# Reading a nanobody interface through its mutants

The target is an antitoxin Xre/MbcA/ParS toxin-binding domain-containing protein from Stenotrophomonas.

Target sequence: MTNLEELRGPAFRAFVGLARAWKLTDSEQLLLLGCPSGADFSHWKEGDLATLGVDAITRISLLLGIYSALHAIFTDPDQADTWLRRTHANGELAGGRALDLMVCNGLPGVRQVHGQLRCLVI

Starting nanobody, numbered sequentially rather than by an antibody scheme: QVQLVESGGGLVQPGGSLRLSCAASRSVSSLLYVGWYRQAPGKERESVASHLILLPPKYADSVKGRFTISRDNAKNTVYLQMNSLKPEDTAVYYCTTKEDLGTPQSWGQGTQVTVSS

Computed backbone of the complex, before any changes:
Amino acid sequence: MTNLEELRGPAFRAFVGLARAWKLTDSEQLLLLGCPSGADFSHWKEGDLATLGVDAITRISLLLGIYSALHAIFTDPDQADTWLRRTHANGELAGGRALDLMVCNGLPGVRQVHGQLRCLVI
Amino acid sequence: QVQLVESGGGLVQPGGSLRLSCAASRSVSSLLYVGWYRQAPGKERESVASHLILLPPKYADSVKGRFTISRDNAKNTVYLQMNSLKPEDTAVYYCTTKEDLGTPQSWGQGTQVTVSS
């Protein structure tokens, strides 16, 4: 990862792929990207990525790590892609959905889910 | 649909090196996921190396430190550099990519690597 400008295109395309795989709403997408303005998000979707900065790219990198870990844990892609929305009545994920932790707690929430899943994958 | 063509396989002595190439029908810089798998006779296809954009490459334990996956944007090619080859590395090697994270992998035709005295 040596040139941030070269990574903007691939990073946002990867995020669009995650949003599709995880069936994220627009609201969930904005929150996971660090609450960019609606105008910035609209420009990004149209291919104008000038305002896609280090914070959003860092978040996308962590989200890709979560995706990778889930697909290492689950052989069934449907199980991997739906895991974030499952309600967990017990366990370390606060008795709720991992997606809610990620969306509501900002970058720390994303890092928490990322860390927990990375510990399950060797 | 992305088409992939592998090349660079062949016969090599133990301890030798080979560099596999994978030409893609789309720009290599635009591929989110690239990987190399191998299949030995009578065995299932297994992941050898992969690279999901923004993340470090991943390698099977059996090849860590010996194999390196890379991309060359100027040549529109994905490489697998294989060093310190062992007879156990004998297999057909396949290049793979995902067009979208939610879709099945696309595969090349494969290239044979044989490590033998």

Every structure and outcome here is an in silico prediction, with binding judged by a model's interface score rather than measured.

## 1. What does p.Leu101Asp do in the nanobody's CDR3?

The mutant is far inferior by the score to the starting sequence, our first working design. Leu101 rests against the target's Gly17, Leu18 and Tyr67, and its backbone hydrogen-bonds to that tyrosine. With aspartate, the model finds no reliable binding arrangement. A carboxylate is costly to strip of water, and this largely nonpolar patch probably offers little in return. Leucine stays.

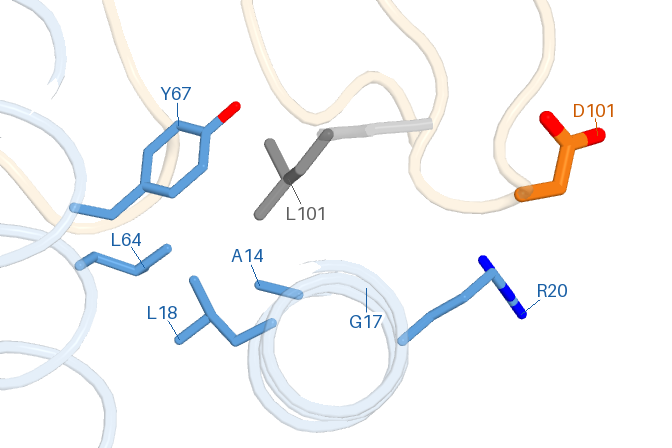
The p.Leu101Asp mutant is laid onto the earlier design's pose, with the old side chain in gray, the new one in orange and target residues, including Gly17, Leu18 and Tyr67, in blue. Dashes in these pictures mark polar contacts in a single prediction; the text counts only contacts that most of the models share.

## 2. How does p.Leu52Gly, in CDR2, compare?

By the score it is far inferior, and it is set aside. The binder's Leu52 lies against Leu64 on a target helix, whereas the glycine mutant cannot be placed with confidence. Glycine removes the side chain and loosens the backbone, so lost hydrophobic contact and added flexibility may both contribute.

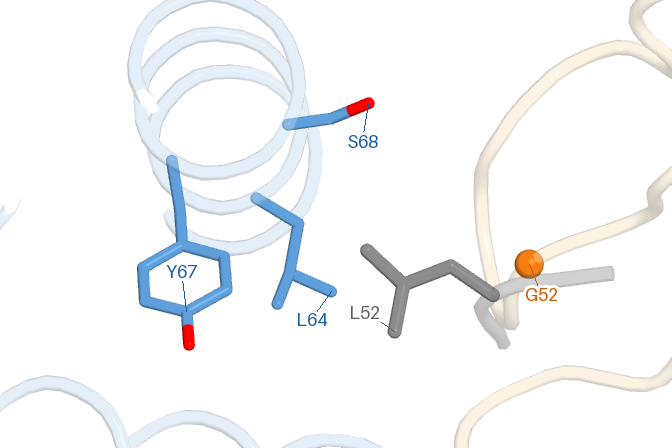
The p.Leu52Gly mutation is shown with target Leu64, Tyr67 and Ser68.

## 3. What follows from p.Leu32Arg in CDR1?

This mutant is far inferior by the score, so the working design is unchanged. Leu32 sits against the target's Pro10, Arg13 and Ala14; with arginine, no dependable complex emerges. A long, positive side chain next to target Arg13 plausibly brings both repulsion and crowding.

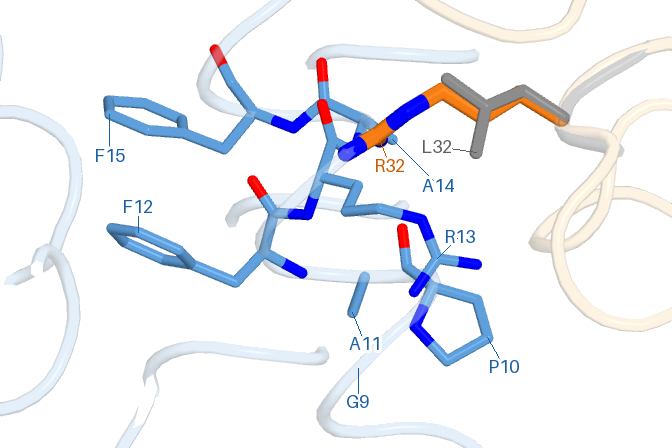
The p.Leu32Arg mutant is laid onto the earlier design's pose near target Pro10, Arg13 and Ala14.

## 4. What happens when p.Leu54Phe in CDR2 joins p.Leu101Ile in CDR3?

The pair is far inferior by the score, and neither mutation is kept. Binder Leu54 nestles among the target's Leu7, Ala11, Ile60, Ser61 and Leu64, while Leu101 covers the patch around target Tyr67. The mutant has no convincing placement, although both replacements are hydrophobic. Phenylalanine may be too bulky, or isoleucine's shape may fit poorly, but we cannot separate the two effects.

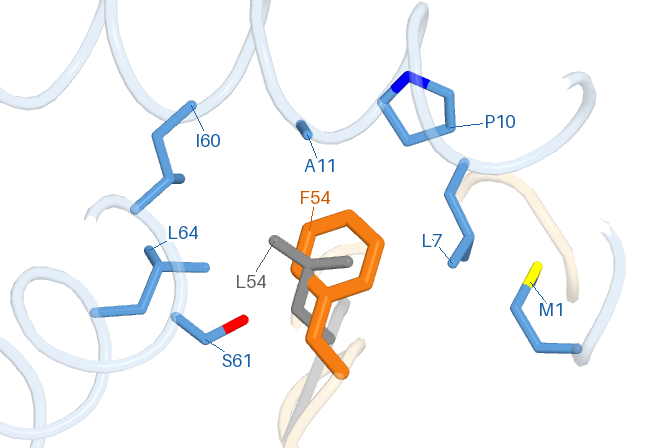
The p.Leu54Phe mutation is shown among target Leu7, Ala11, Ile60, Ser61 and Leu64.

## 5. Where does p.Ser30Ala, in CDR1, leave us?

It leaves us about level by the score, and serine is retained. The backbone of binder Ser30 hydrogen-bonds to target Arg13, while alanine only grazes that residue. Neither the serine hydroxyl nor this particular bond seems to matter much to predicted binding.

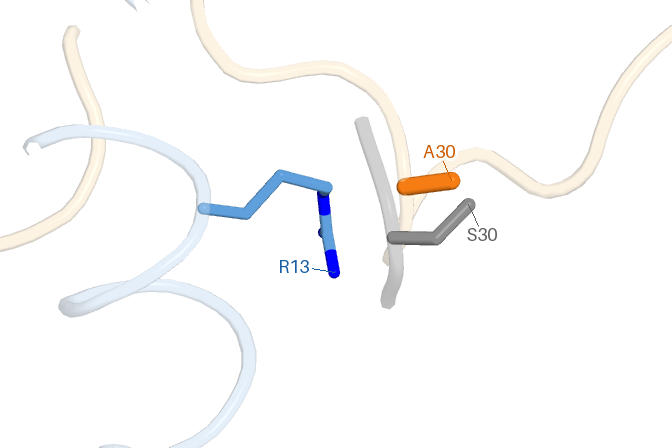
The p.Ser30Ala mutation is shown beside target Arg13.

## 6. How do p.Leu52Met and p.Ile53Val fare together in CDR2?

The double mutant is superior by the score and becomes the working design. Where Leu52 touched target Leu64, Met52 reaches both Leu64 and Tyr67. Val53, like the isoleucine before it, only brushes the target's Pro10, Ala14 and Leu64. Methionine's flexible, unbranched chain may spread better over this helix, which makes it the likelier contributor, but neither mutation is tested alone.

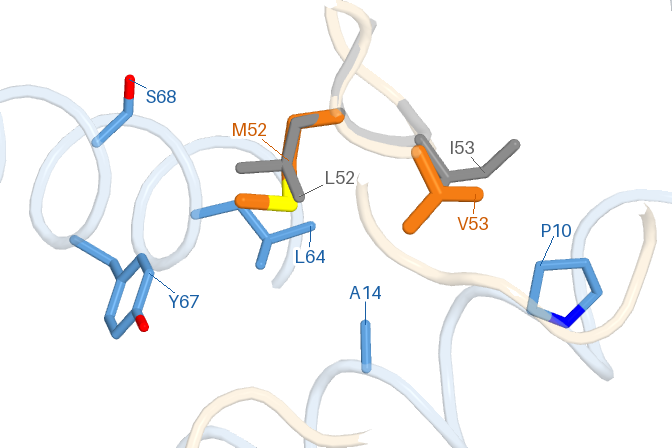
The p.Leu52Met and p.Ile53Val mutations are shown with target Pro10, Ala14, Leu64 and Tyr67.

## 7. What does p.Leu32Gln make of the CDR1 contact?

By the score this mutant is superior, and Gln32 is carried forward with Met52 and Val53. In the preceding design, Leu32 leans on target Arg13 and Ala14. Glutamine instead hydrogen-bonds to the backbone of Arg13. Its neutral amide may suit this spot because it supplies a polar partner without the charge that arginine brought.

Other contacts shift too. Binder Met52 gains target Ser68, binder Gly102 forms a backbone-to-backbone hydrogen bond with target Gly17, and binder Leu54 loses target Ile60. The gain may therefore reflect more than one bond.

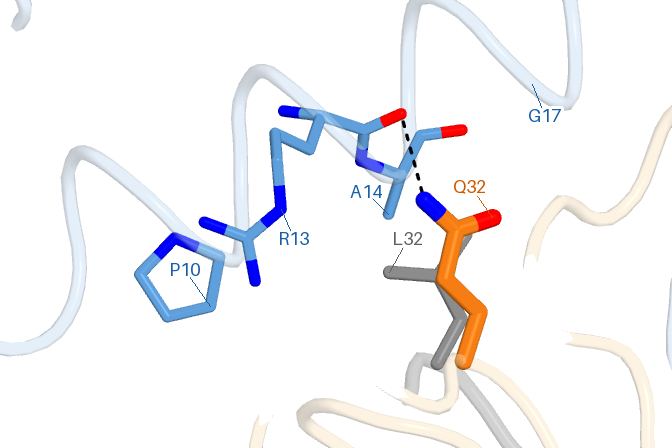
The p.Leu32Gln mutation is shown with target Pro10, Arg13, Ala14 and Gly17.

## 8. What comes of p.Leu55Ser in CDR2 with p.Gly102Thr in CDR3?

The result is far inferior by the score, and both mutations are dropped. Binder Leu55 lies on target Leu64, and Gly102 has its backbone bond to target Gly17. The mutant yields no trustworthy pose. Serine gives up nonpolar surface, while threonine adds bulk where two backbones approach closely; either could be responsible.

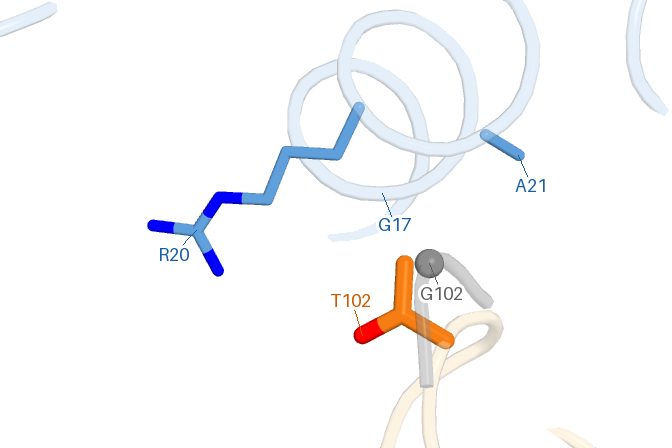
The p.Gly102Thr mutation is shown near target Gly17, Arg20 and Ala21.

## 9. How does the nanobody respond to p.Leu54Thr?

The mutant ranks as far inferior by the score, so leucine remains. In the working design, this CDR2 residue contacts target Ala11 and Leu64, and with threonine the model cannot settle on a complex. Being shorter and partly polar, threonine probably fails to fill the hydrophobic space between these helical residues.

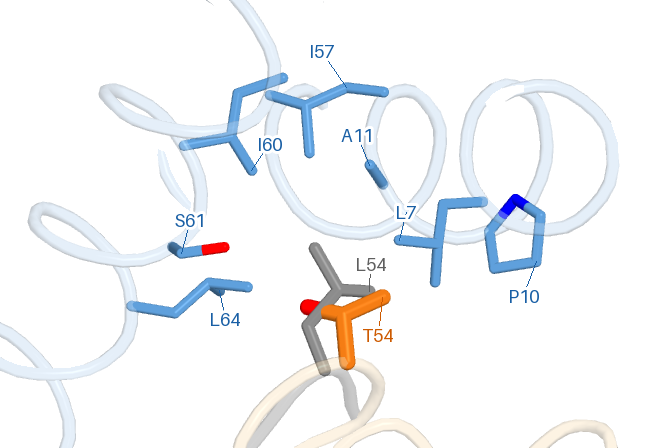
The p.Leu54Thr mutation is shown among target Leu7, Ala11, Ile60 and Leu64.

## 10. What difference does p.Lys98Arg make in CDR3?

It is inferior by the score and is not adopted. Both lysine and arginine hydrogen-bond to target Tyr67, and both are positively charged. The contacts do not explain the decline, a reminder that preserving a bond need not preserve the outcome.

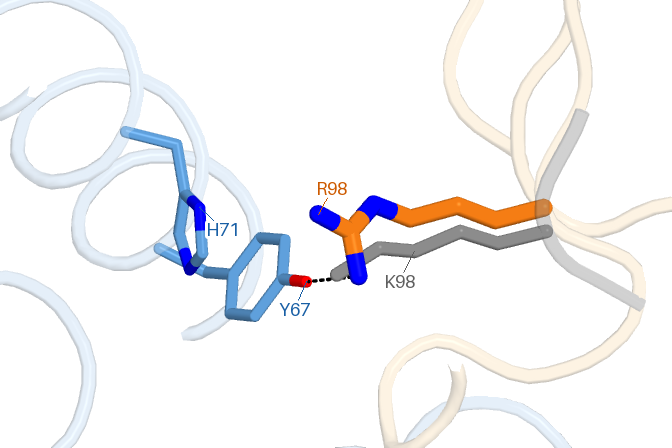
The p.Lys98Arg mutation is shown with target Tyr67 and His71.

## 11. And what about p.Lys98Asn at the same position?

This mutant is roughly equal to the working design by the score, and lysine stays. Asn98 makes no consistent target contact, so the bond to target Tyr67 appears dispensable.

Some compensation is possible. Binder Ser30 regains its backbone bond to target Arg13, and Gln32 now rests against Arg13 while switching its hydrogen bond from that residue's backbone to Pro10's. Meanwhile, binder Asp100 loses a salt bridge with target Arg20, and Leu101 loses contact with target Leu18.

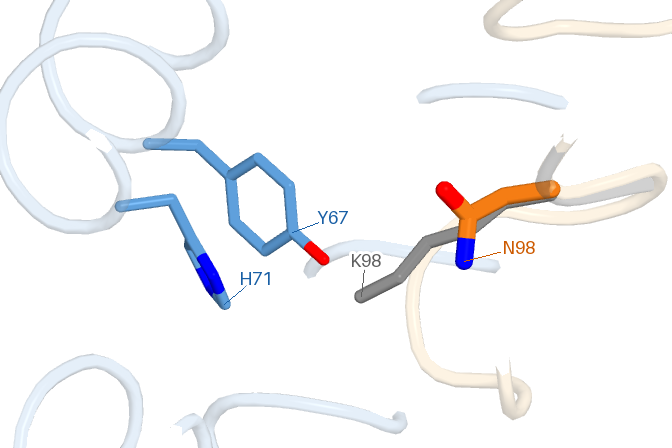
The p.Lys98Asn mutation is shown with target Tyr67 and His71.

## 12. How does p.Met52Ile in CDR2 combine with p.Gly102Glu in CDR3?

By the score the combination is inferior, and the working design stands. Ile52 keeps methionine's contacts with target Leu64 and Ser68 but misses Tyr67. Glu102 trades glycine's backbone bond to target Gly17 for contact with Arg20 and Ala21, including a salt bridge to Arg20.

Why might a new salt bridge not be enough? Binder Asp100 loses its own bridge to that arginine, so one essentially replaces the other, and Leu101 loses target Gly17. New contacts from binder Ser30, Gln32 and Glu99 to target Arg13 do not make up the difference. Neither mutation can be blamed alone.

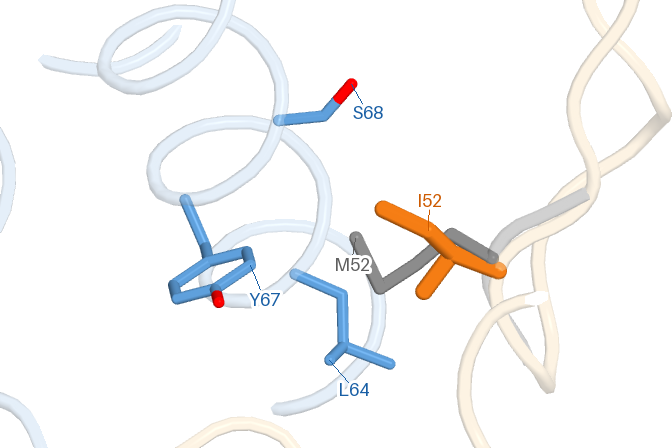
The p.Met52Ile mutation is shown with target Leu64, Tyr67 and Ser68.

## 13. What is the effect of p.Leu55Gly in CDR2?

The mutant is far inferior by the score and goes no further. Leu55 covers part of target Leu64, and without its side chain the predicted placement becomes uncertain. This time position 55 changes alone. Taken with the earlier serine double mutant, the result suggests that a substantial nonpolar side chain belongs here.

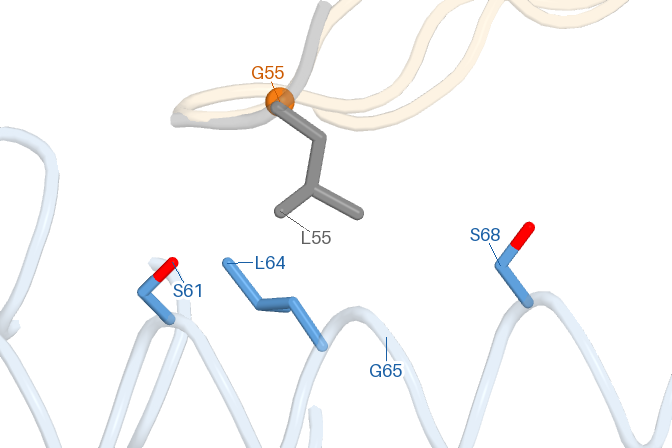
The p.Leu55Gly mutation is shown near target Ser61, Leu64, Gly65 and Ser68.

## 14. Where does p.Leu54Ser stand?

It stands far inferior by the score, and Leu54 is kept. In place of leucine's contacts with target Ala11 and Leu64, there is no credible docked arrangement. Serine is small and polar, so this agrees with the threonine result: the site seems to need a hydrophobic group with leucine's reach.

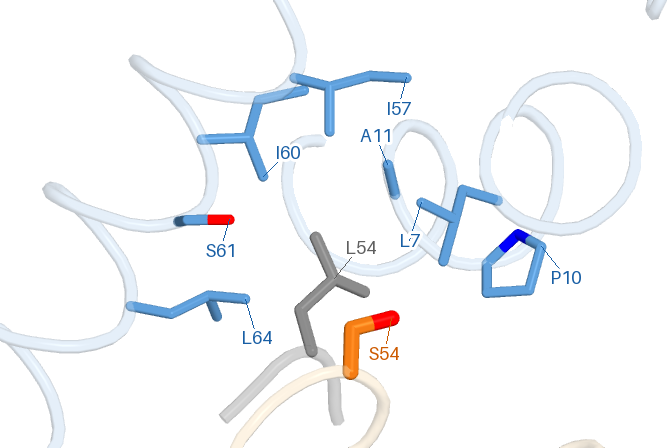
The p.Leu54Ser mutant is laid onto the earlier design's pose among target Leu7, Ala11, Ile60 and Leu64.

## 15. What does p.Leu101Val bring to CDR3?

The mutant is superior by the score, and Val101 joins the working design. Leucine contacted target Gly17, Leu18 and Tyr67. Valine keeps Leu18 and Tyr67, gives up Gly17 and adds Ala14 and Leu64, while its backbone hydrogen bond moves from Tyr67 to Arg20.

How can a smaller residue reach new partners? Perhaps it lets the loop settle differently while keeping the patch nonpolar. The related isoleucine was tested only alongside p.Leu54Phe, so it offers no clean comparison.

Elsewhere, binder Ser30 recovers its backbone bond to target Arg13, and Gln32 lies against Arg13 while bonding to the backbone of Pro10 instead. Binder Met52 loses target Ser68, and Asp100 loses its salt bridge to target Arg20.

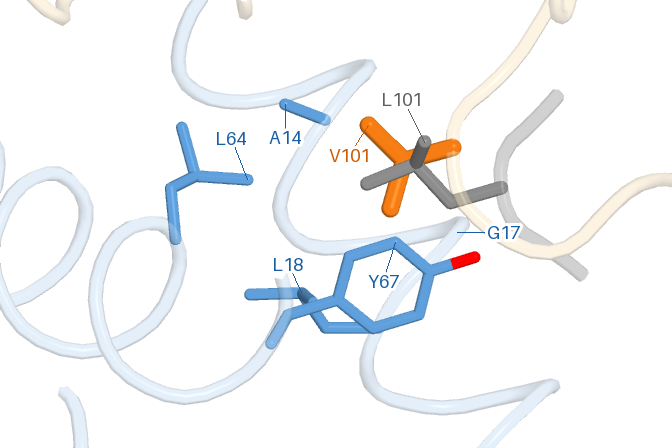
The p.Leu101Val mutation is shown with target Ala14, Gly17, Leu18, Leu64 and Tyr67.

## 16. What happens to CDR3 with p.Glu99Gly and p.Gly102Pro?

This pair proves far inferior by the score and is discarded. In the working design, Glu99 and Gly102 make backbone hydrogen bonds to target Arg13 and Tyr67, respectively. Gly99 has no stable contact, and Pro102 instead presses against target Gly17 and Arg20. Proline lacks a backbone NH and glycine adds flexibility, so either could disturb the loop.

Binder Ser30 also loses its bond to target Arg13, and Asp100 loses the salt bridge it had come to make with that arginine. Gln32 shifts its bond from the backbone of target Pro10 to that of Arg13, and Leu55 gains target Gly65.

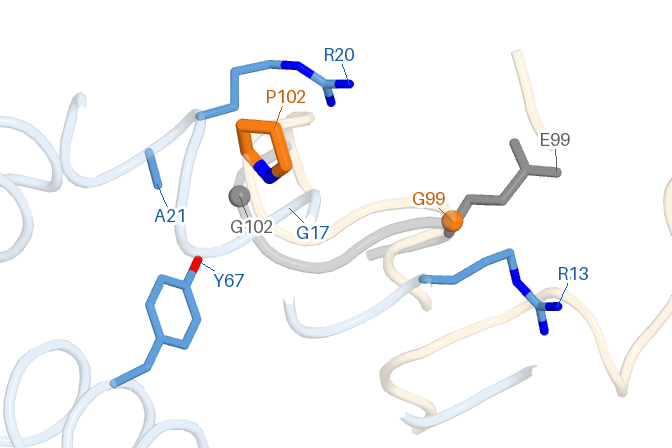
The p.Gly102Pro and p.Glu99Gly mutations are shown with target Arg13, Gly17, Arg20 and Tyr67.

## 17. How does p.Lys98Asn behave with Val101 in place?

The two designs are about even by the score, so Lys98 remains. Asparagine again gives up the hydrogen bond to target Tyr67 and finds no lasting substitute. Seeing this in both backgrounds strengthens the inference that the bond contributes little.

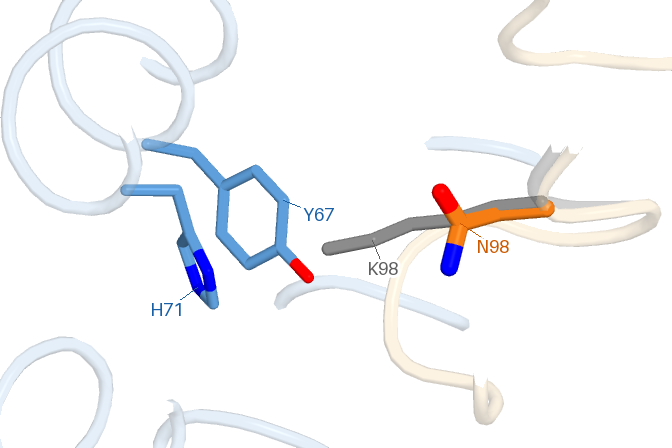
The p.Lys98Asn mutation is shown beside target Tyr67 and His71.

## What does this target want from a binder?

The best design overall comes from mutant 15 and carries p.Leu32Gln, p.Leu52Met, p.Ile53Val and p.Leu101Val. It is far superior to the start by the score, and its interface is predicted with confidence.

Final nanobody: QVQLVESGGGLVQPGGSLRLSCAASRSVSSLQYVGWYRQAPGKERESVASHMVLLPPKYADSVKGRFTISRDNAKNTVYLQMNSLKPEDTAVYYCTTKEDVGTPQSWGQGTQVTVSS

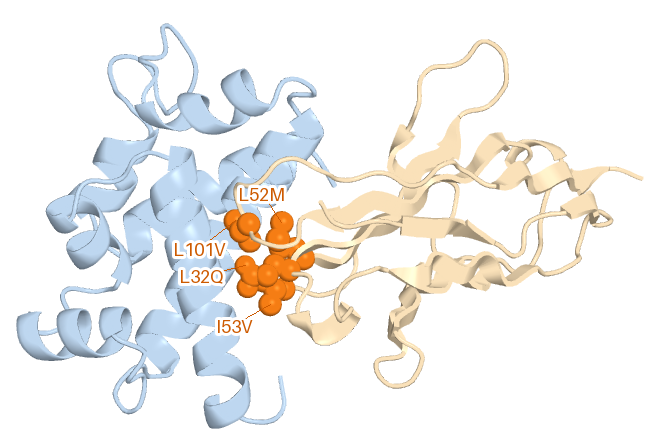
The whole final complex is shown with the target in pale blue, the binder in pale orange and the side chains that differ from the start as orange spheres.

The predictions favor a hydrophobic core around target Leu64, which binder Met52, Leu54, Leu55 and Val101 all touch. Leucine suits positions 54 and 55, with Leu54 also reaching target Ala11 and Ile60, and Leu55 reaching Ser61. Methionine at 52, introduced together with Val53, extends to target Tyr67. Compact valine at 101 joins that region to target Ala14 and Leu18.

Around this core, they favor neutral, polar glutamine at binder position 32, bonded to the target backbone. Target Arg13 is met by the Asp100 side chain and the backbones of Ser30 and Glu99. Glycine looks the prudent choice at 102, where its backbone bonds to target Tyr67, although every replacement there came with a second mutation. Binder position 30 tolerates alanine, and 98 tolerates asparagine.

For predicted binding, the things to avoid are glycine at binder positions 52 and 55, small polar residues at 54, aspartate at 101, and arginine at 32 or 98.